Target, a ubiquitin-like protease family profile domain-containing protein from Mycena: MAPESYPLIIAHYNLPNHGTRTEHWSLVALVDRKMGHVMEIAGNSNSYTYLPRQVRRFSQSKNLRGGYLVGFIAADQIKELEDSLRQVPVVRYDPSFDCQTWILDAVRFIKTARPECITEDTRESTIRRELDDEKERWNTGEDTVEERLFPS

Starting design, a 69-residue minibinder: NLEDIADLPLSDQEFKDFLVDFSYILFDIESAIKSADEDDKEELEELLKELEEIFAVLQAAAEARERRQ

Here is the predicted structure of the unmutated complex.
Amino acid sequence: MAPESYPLIIAHYNLPNHGTRTEHWSLVALVDRKMGHVMEIAGNSNSYTYLPRQVRRFSQSKNLRGGYLVGFIAADQIKELEDSLRQVPVVRYDPSFDCQTWILDAVRFIKTARPECITEDTRESTIRRELDDEKERWNTGEDTVEERLFPS
Amino acid sequence: NLEDIADLPLSDQEFKDFLVDFSYILFDIESAIKSADEDDKEELEELLKELEEIFAVLQAAAEARERRQ
């Protein structure tokens, strides 16, 4: 019996007081509408650290504005994925590097190491366009990515 | 100190959620620095440096908690 697969999304979160960088990004393996495994860097340019964690109320995450489905991960591979992403470099003291840079690098790492997990276009321009569309859906009160992925 | 922080009665997930909330504070201060006048900017930069040091201690405490499991 094949293990259950969970959707992988790039989630984005509004940064309301940030004039030049308006969004935080994370990679999320969603178990259902509420439960997910979040892989992201936390901190700022001087302190970024990789901080994988679980969330129990994904749809209520602070400042969440939607997400873009990029692929799927088998349930029994999530821990190994989390551990492997520690290999993705976290760069500090570099104004060209932030949480979005890390997510793009992480997705590229996954495409190389686990190509079966990435089923959608993950070029940066596509990700940004899709997340902009998601923000519009959020602003107009349309359905959320987790509602679309887990109907009813 | 590190050991007292690591012993806080929080689950590991609650601790990590706190770290994420703390990182939003760091971002908010960085944003405020970019729009501040020179007097406020220097004060905010000192605060940011102190908070970054605290964040590093909190991260070390989170790692210590994981090793105890």

The site consists mostly of target loops. The binder's second helix runs past target L15–T20, A42–N44 and L51–Q54, while its third lies against A42–T49. All structures and binding effects described here are computed rather than measured.

The first candidate is Q13→K/L26→I/F27→E/S31→D. Binder Q13 and S31 hydrogen-bond to the backbone of target Q54 and N17, respectively; L26 rests on target G43 and N44, and F27 on L15 and H18. In silico, affinity declines sharply relative to the starting design. No reliable bound structure emerges, so the cause is uncertain, though trading a contacting ring for a charge may contribute.

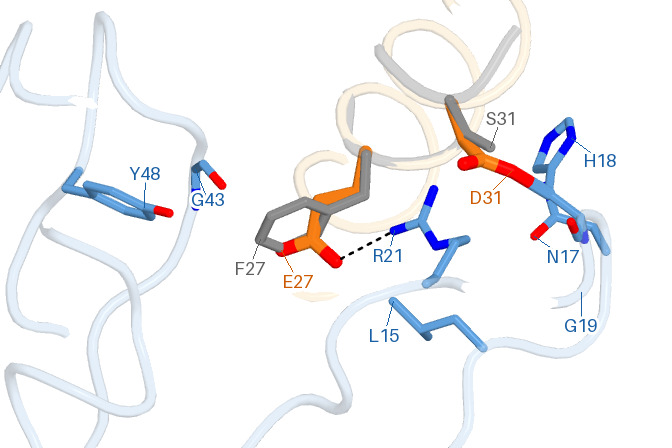
F27→E and S31→D near target L15, N17 and H18, with old side chains gray, new ones orange and target residues blue. The close-ups each come from a single predicted structure, whose polar contacts are dashed; the text follows the consensus of the predictions, so the two can differ.

F27→W alone enlarges the ring that meets target L15 and H18. Think of it as a predicted upgrade to binding, and the new running best. Tryptophan keeps target L15, reaches H24 and hydrogen-bonds to the G43 backbone. Its broad face and ring NH probably suit a spot offering both nonpolar surface and exposed backbone.

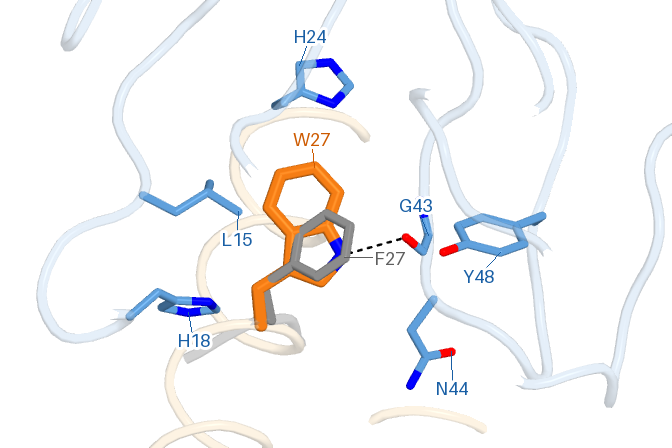
F27→W among target L15, H18, H24 and G43.

E52→L replaces a third-helix glutamate hydrogen-bonded to target N44 and N46. The mutant's predicted binding is diminished. Leucine still touches target N46 but cannot accept hydrogen bonds from either amide, which likely explains the loss.

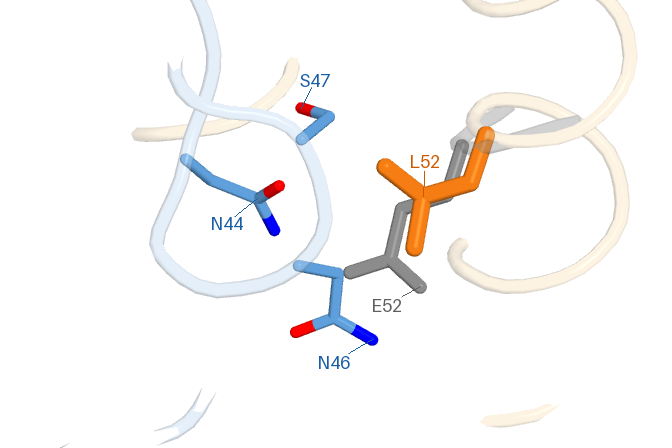
E52→L beside target N44, N46 and S47.

In S31→A/A56→K, the serine touches target H18 and bonds to the N17 backbone, while the alanine has no lasting contact. Computed affinity improves, and both changes carry forward. A31 retains target H18, and K56 stretches across target S47 to hydrogen-bond with Y93 and the N46 backbone. That added reach plausibly helps, but the changes are not tested separately.

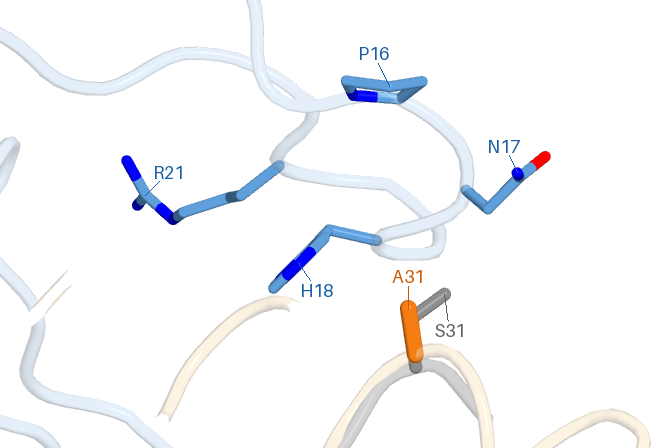
S31→A beside target N17 and H18.

W27→E removes the ring lying against target L15 and H24 and bonded to G43. This is a predicted downgrade. Glutamate keeps a main-chain bond to target H18 and leans on that residue, but loses the other partners, suggesting that a small, charged group cannot do the ring's work.

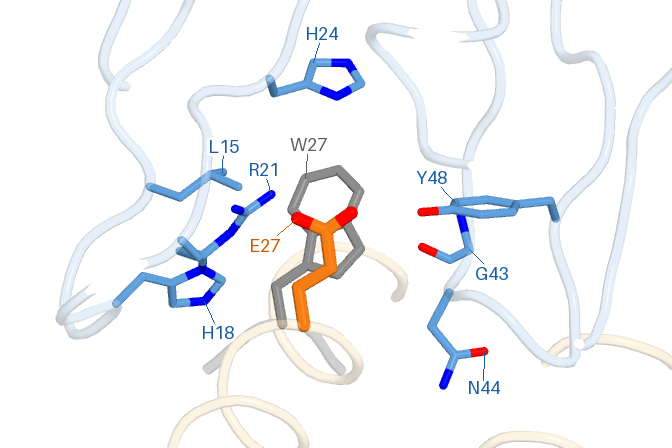
W27→E near target L15, H18, H24 and G43.

L10→I/S23→T/W27→Y/E66→I alters the same ring, a loop leucine away from the target, a serine bonded to the target G43 backbone, and a glutamate paired with target R86. Predicted binding is preserved, and the running best stands. T23 and Y27 both bond to target G43, and the tyrosine covers L15, H18 and N44, apparently standing in for tryptophan. Binder E63 takes over the salt bridge.

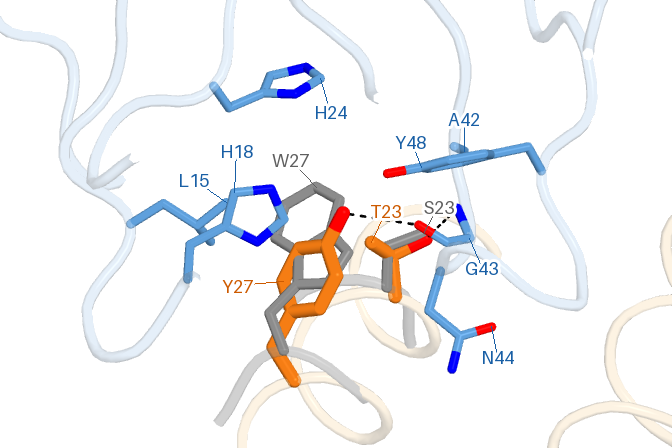
W27→Y and S23→T near target L15, H18, A42 and G43.

In S23→K/D28→S/F55→I/E66→D, S23 bonds to target G43, D28 grazes H18, F55 covers A42, G43, S47 and T49, and E66 pairs with R86. Modelled affinity falls steeply, with no dependable placement of the binder. Crowding by lysine and loss of the phenyl ring, both near target G43, are possible causes.

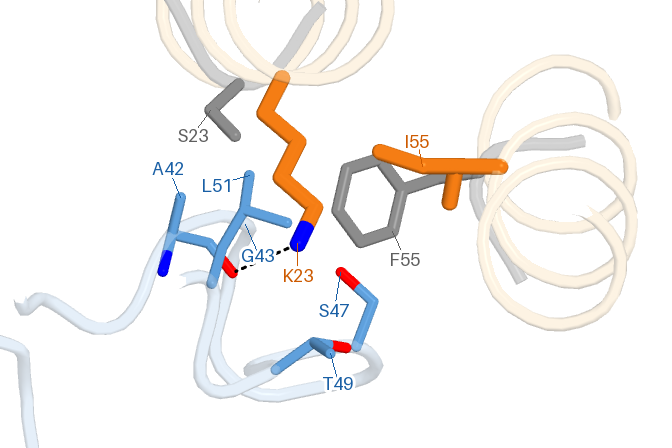
S23→K and F55→I around target A42, G43, S47 and T49.

S23→T/K34→E/D39→E/E66→K revisits the contacts with target G43 and R86, along with K34 and D39, which currently have no stable partner. Think of the set as neutral for predicted binding; it is not kept. T23 adds contact with target A42 and G43, and E34 bonds to the G19 backbone. These gains may be offset by K66 facing the like charge of target R86.

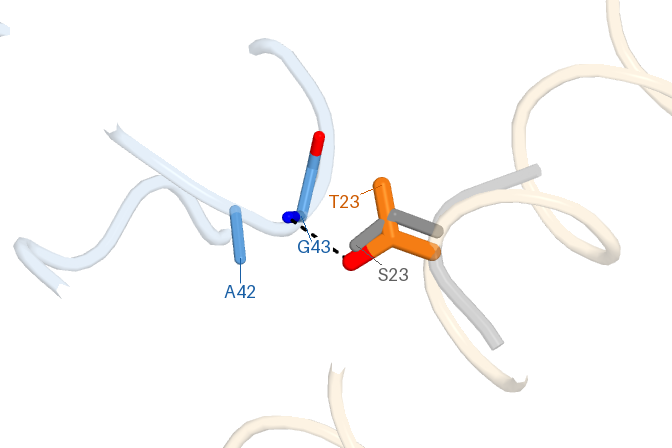
S23→T beside target A42 and G43.

In V20→N/L26→Q/E30→S/A31→T, V20 lies against target R53, L26 against G43 and N44, and A31 against H18, while E30 bonds to N44. The mutant's predicted binding is greatly diminished. N20, Q26 and T31 find hydrogen bonds to target R53, S47 and N17, respectively, but S30 hardly reaches N44 and binder W27 loses its bond to H18. The new bonds seem a poor exchange for the earlier fit.

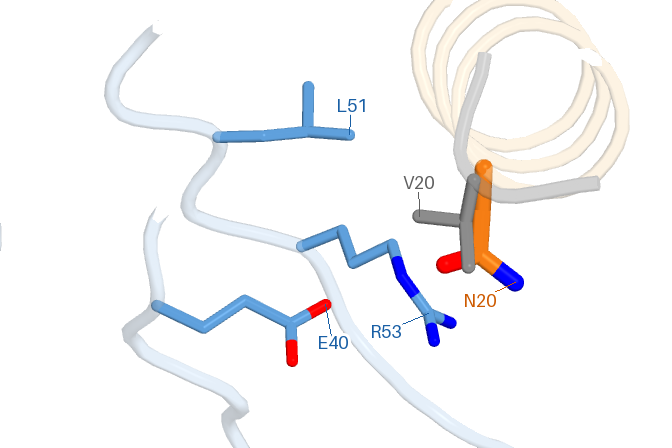
V20→N near target E40, L51 and R53.

D39→E lengthens a third-helix acid that makes no regular target contact. In silico, affinity is on par with the running best, which stays. The glutamate also finds no partner, consistent with a position outside the interface.

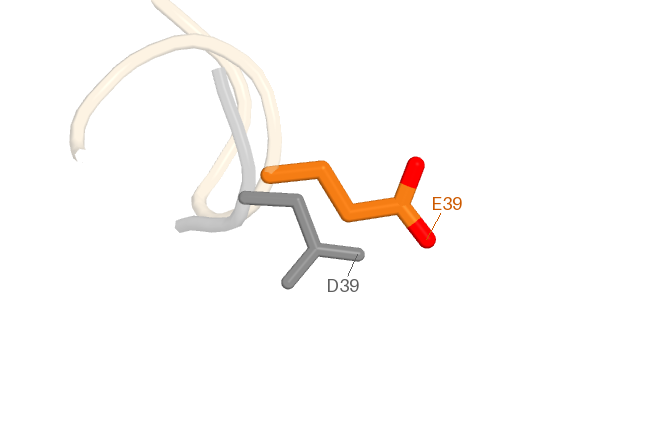
D39→E, with no target residue close enough to draw.

L26→M changes the leucine resting on target G43 and N44. It is predicted to be neutral and is left behind. Methionine holds only target G43, so a flexible nonpolar chain appears adequate without adding anything.

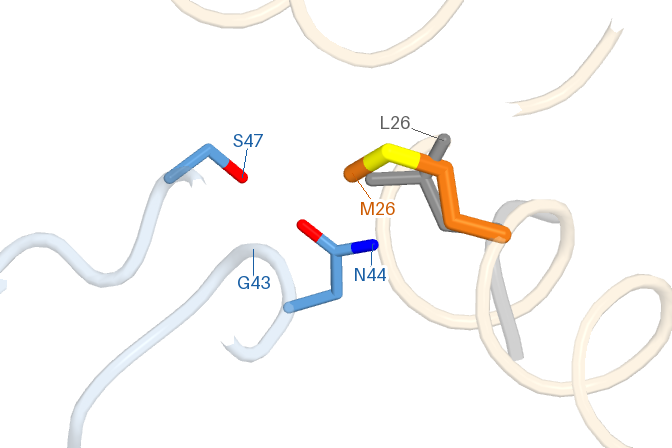
L26→M beside target G43, N44 and S47.

In Q13→E/S23→T/S35→K/Q59→A, Q13 and S23 bond to the backbone of target Q54 and G43, S35 is unengaged, and Q59 bonds to T49. Predicted binding is enhanced, making this the running best. E13 and T23 keep the backbone bonds, T23 nestles against target G43, K35 reaches N17, and A59 touches T49 without bonding. Binder K56 gains target R92 while releasing N46. Some other contacts lapse, and no single change clearly accounts for the gain.

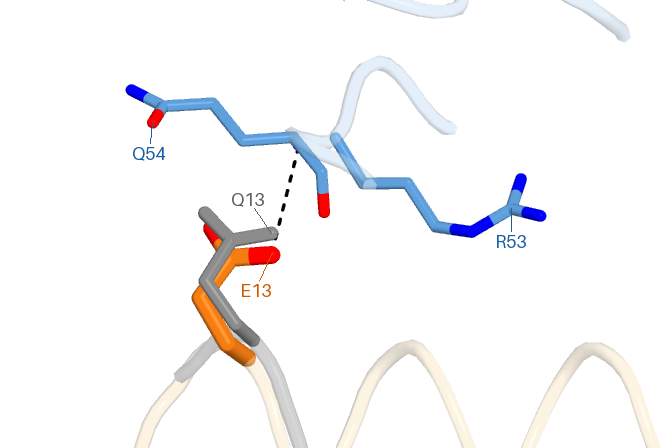
Q13→E near target R53 and Q54.

L2→V/L26→M combines a first-helix position clear of the target with the leucine on target G43 and N44. Computed affinity matches the running best, and neither change is retained. V2 stays remote and M26 again touches only target G43, in keeping with the earlier tolerance.

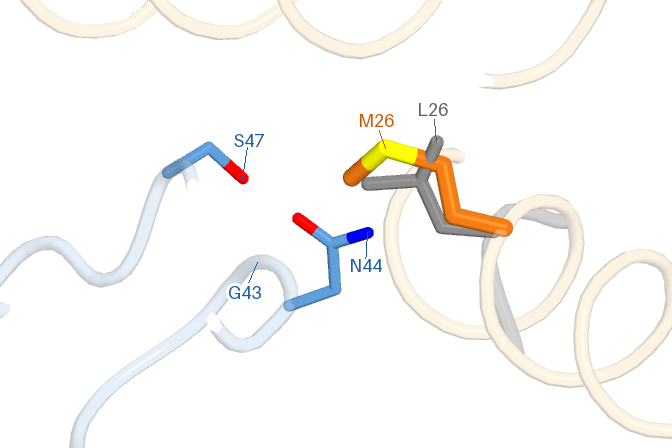
L26→M near target G43, N44 and S47.

In K16→L/W27→N/K34→S/A59→F, K16 touches target L51 and R53 and bonds to the P52 backbone; W27 spans L15, H18, H24 and G43; K34 meets G19; and A59 meets T49. Think of this as a major predicted downgrade. L16 keeps only target R53, S34 disengages, and N27 exchanges the ring's contacts for a bond to R21, though F59 adds L51. Loss of the ring is a likely contributor, given the result for W27→E.

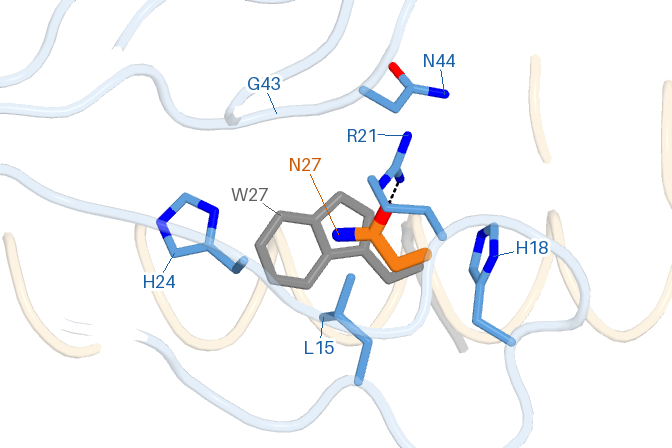
W27→N among target L15, H18, R21 and H24.

N1→G/D21→A trims residues at the binder's tip and in its second helix, neither steadily touching the target. Predicted binding is preserved, leaving the running best in place. The replacements make no contacts either, which fits the lack of effect.

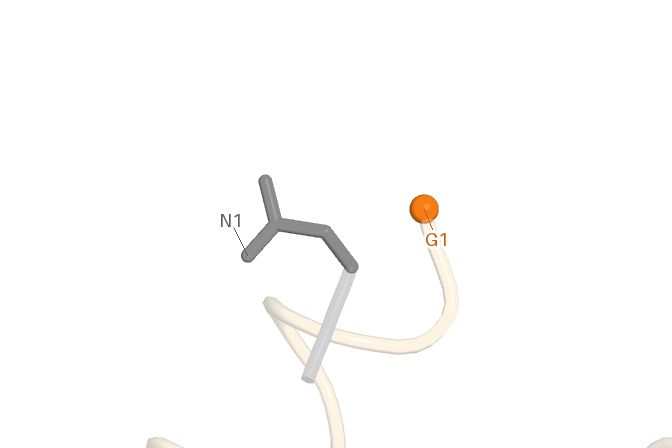
N1→G, with the old binder laid onto the new pose and no target residue near enough to draw.

L26→P/E63→T changes the leucine on target G43 and N44 and a glutamate that only brushes R86. In silico, affinity drops far below the running best. P26 scarcely meets target N44 and T63 touches nothing, while binder W27 loses target H24 and K16 loses L51. Proline lacks a backbone NH and probably distorts this central helix.

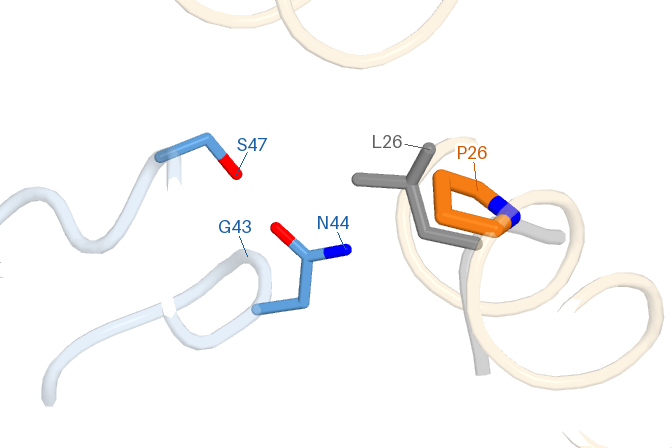
L26→P beside target G43, N44 and S47.

In V20→A/E30→N/E52→I/K56→A, V20 lies on target R53, E30 bonds to N44, E52 bonds to N44 and N46, and K56 touches S47 and R92 and bonds to Y93. The combination is a large predicted downgrade. A20 and N30 barely reach the target, I52 touches without bonding, and A56 falls out of contact. As with E52→L, lost hydrogen bonds to the target asparagines probably matter.

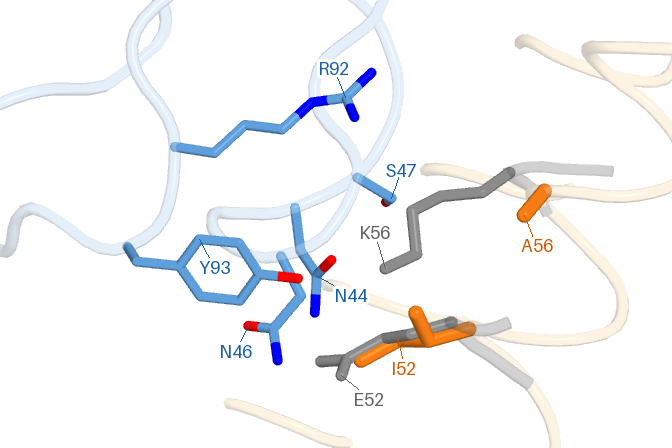
E52→I and K56→A near target N44, N46, R92 and Y93.

In K16→Q/K34→E/A62→Y/E66→K, K16 contacts target L51, P52 and R53, K34 meets G19, A62 has no partner, and E66 pairs with R86. Predicted binding is enhanced, and the set becomes the running best. Q16 keeps target P52 and R53, E34 bonds to G19 and T20, Y62 covers L51, and K66 is free. Binder E13 switches to a salt bridge with target R56, while D17 loses its bridge to R53. Since K34→E and E66→K appeared in a neutral candidate, covering L51 or removing a positive charge beside R53 may be what helps, though the background also differs.

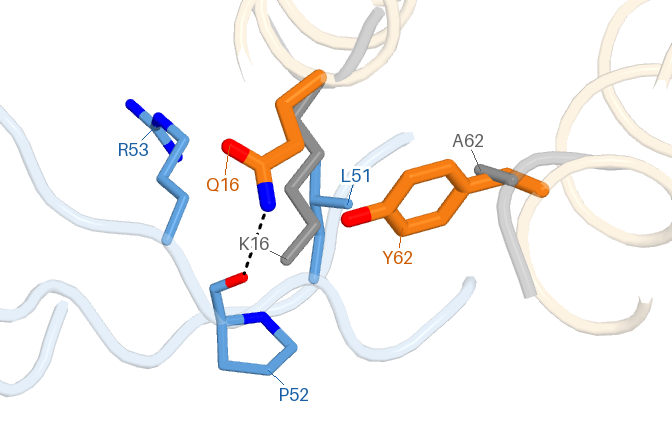
K16→Q and A62→Y around target L51, P52 and R53.

In E13→K/V20→E/A31→D/F55→Y, E13 pairs with target R56, V20 lies on R53, A31 on H18, and F55 on A42, G43 and S47. Modelled affinity declines. K13 loses its partner, E20 pairs with target R53 but approaches the like-charged E40, and D31 shifts to N17. Y55 keeps the ring's contacts and adds a bond to target T49, so the charge changes are the likelier cause.

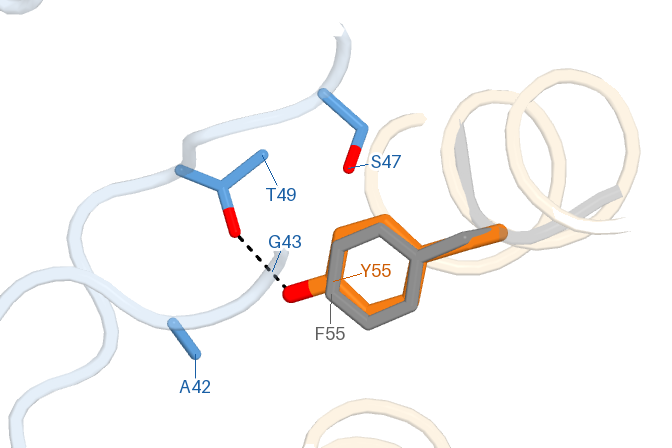
F55→Y against target A42, G43, S47 and T49.

The best design overall is the one completed by K16→Q/K34→E/A62→Y/E66→K, with a confidently modelled interface and far better predicted binding than the start.

Final design: NLEDIADLPLSDEEFQDFLVDFTYILWDIEAAIEKADEDDKEELEELLKELEEIFKVLAAAYEARKRRQ

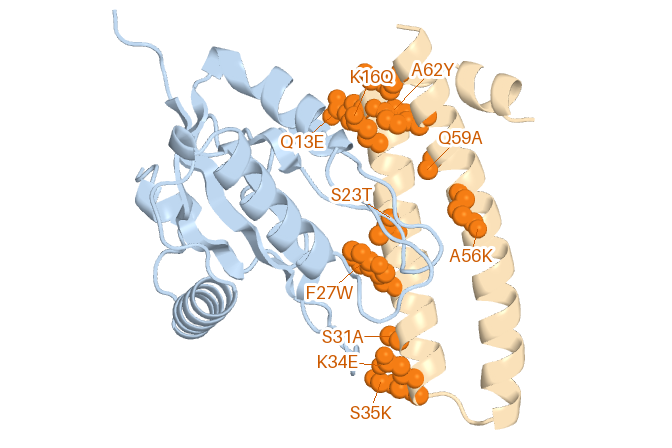
The whole final complex, with the target pale blue, the binder pale orange and side chains that differ from the start as orange spheres.

For this target, the predictions favor a hydrogen-bonding aromatic residue at binder position 27, between target L15, H24 and G43. Tryptophan has the clearest support, and tyrosine seems tolerated. Around target A42–N46, they favor serine or threonine at binder position 23, leucine or methionine at 26, a ring at 55, and glutamates at 30 and 52 to engage the asparagines.

At the edges, the evidence comes from grouped changes. It favors alanine at binder position 31 against target H18, lysine at 56 reaching Y93, glutamate at 13 facing R56, and glutamine at 16 with valine at 20 along R53. Binder E34 and K35 serve the target N17–T20 loop, and Y62 covers target L51.

The predictions discourage glutamate or asparagine at binder position 27, a nonpolar residue at 52 and, with less certainty, proline at 26 or polar replacements for A31. Changes at positions that never reach the target offer no predicted benefit, and new hydrogen bonds do not appear to pay when they displace a good fit.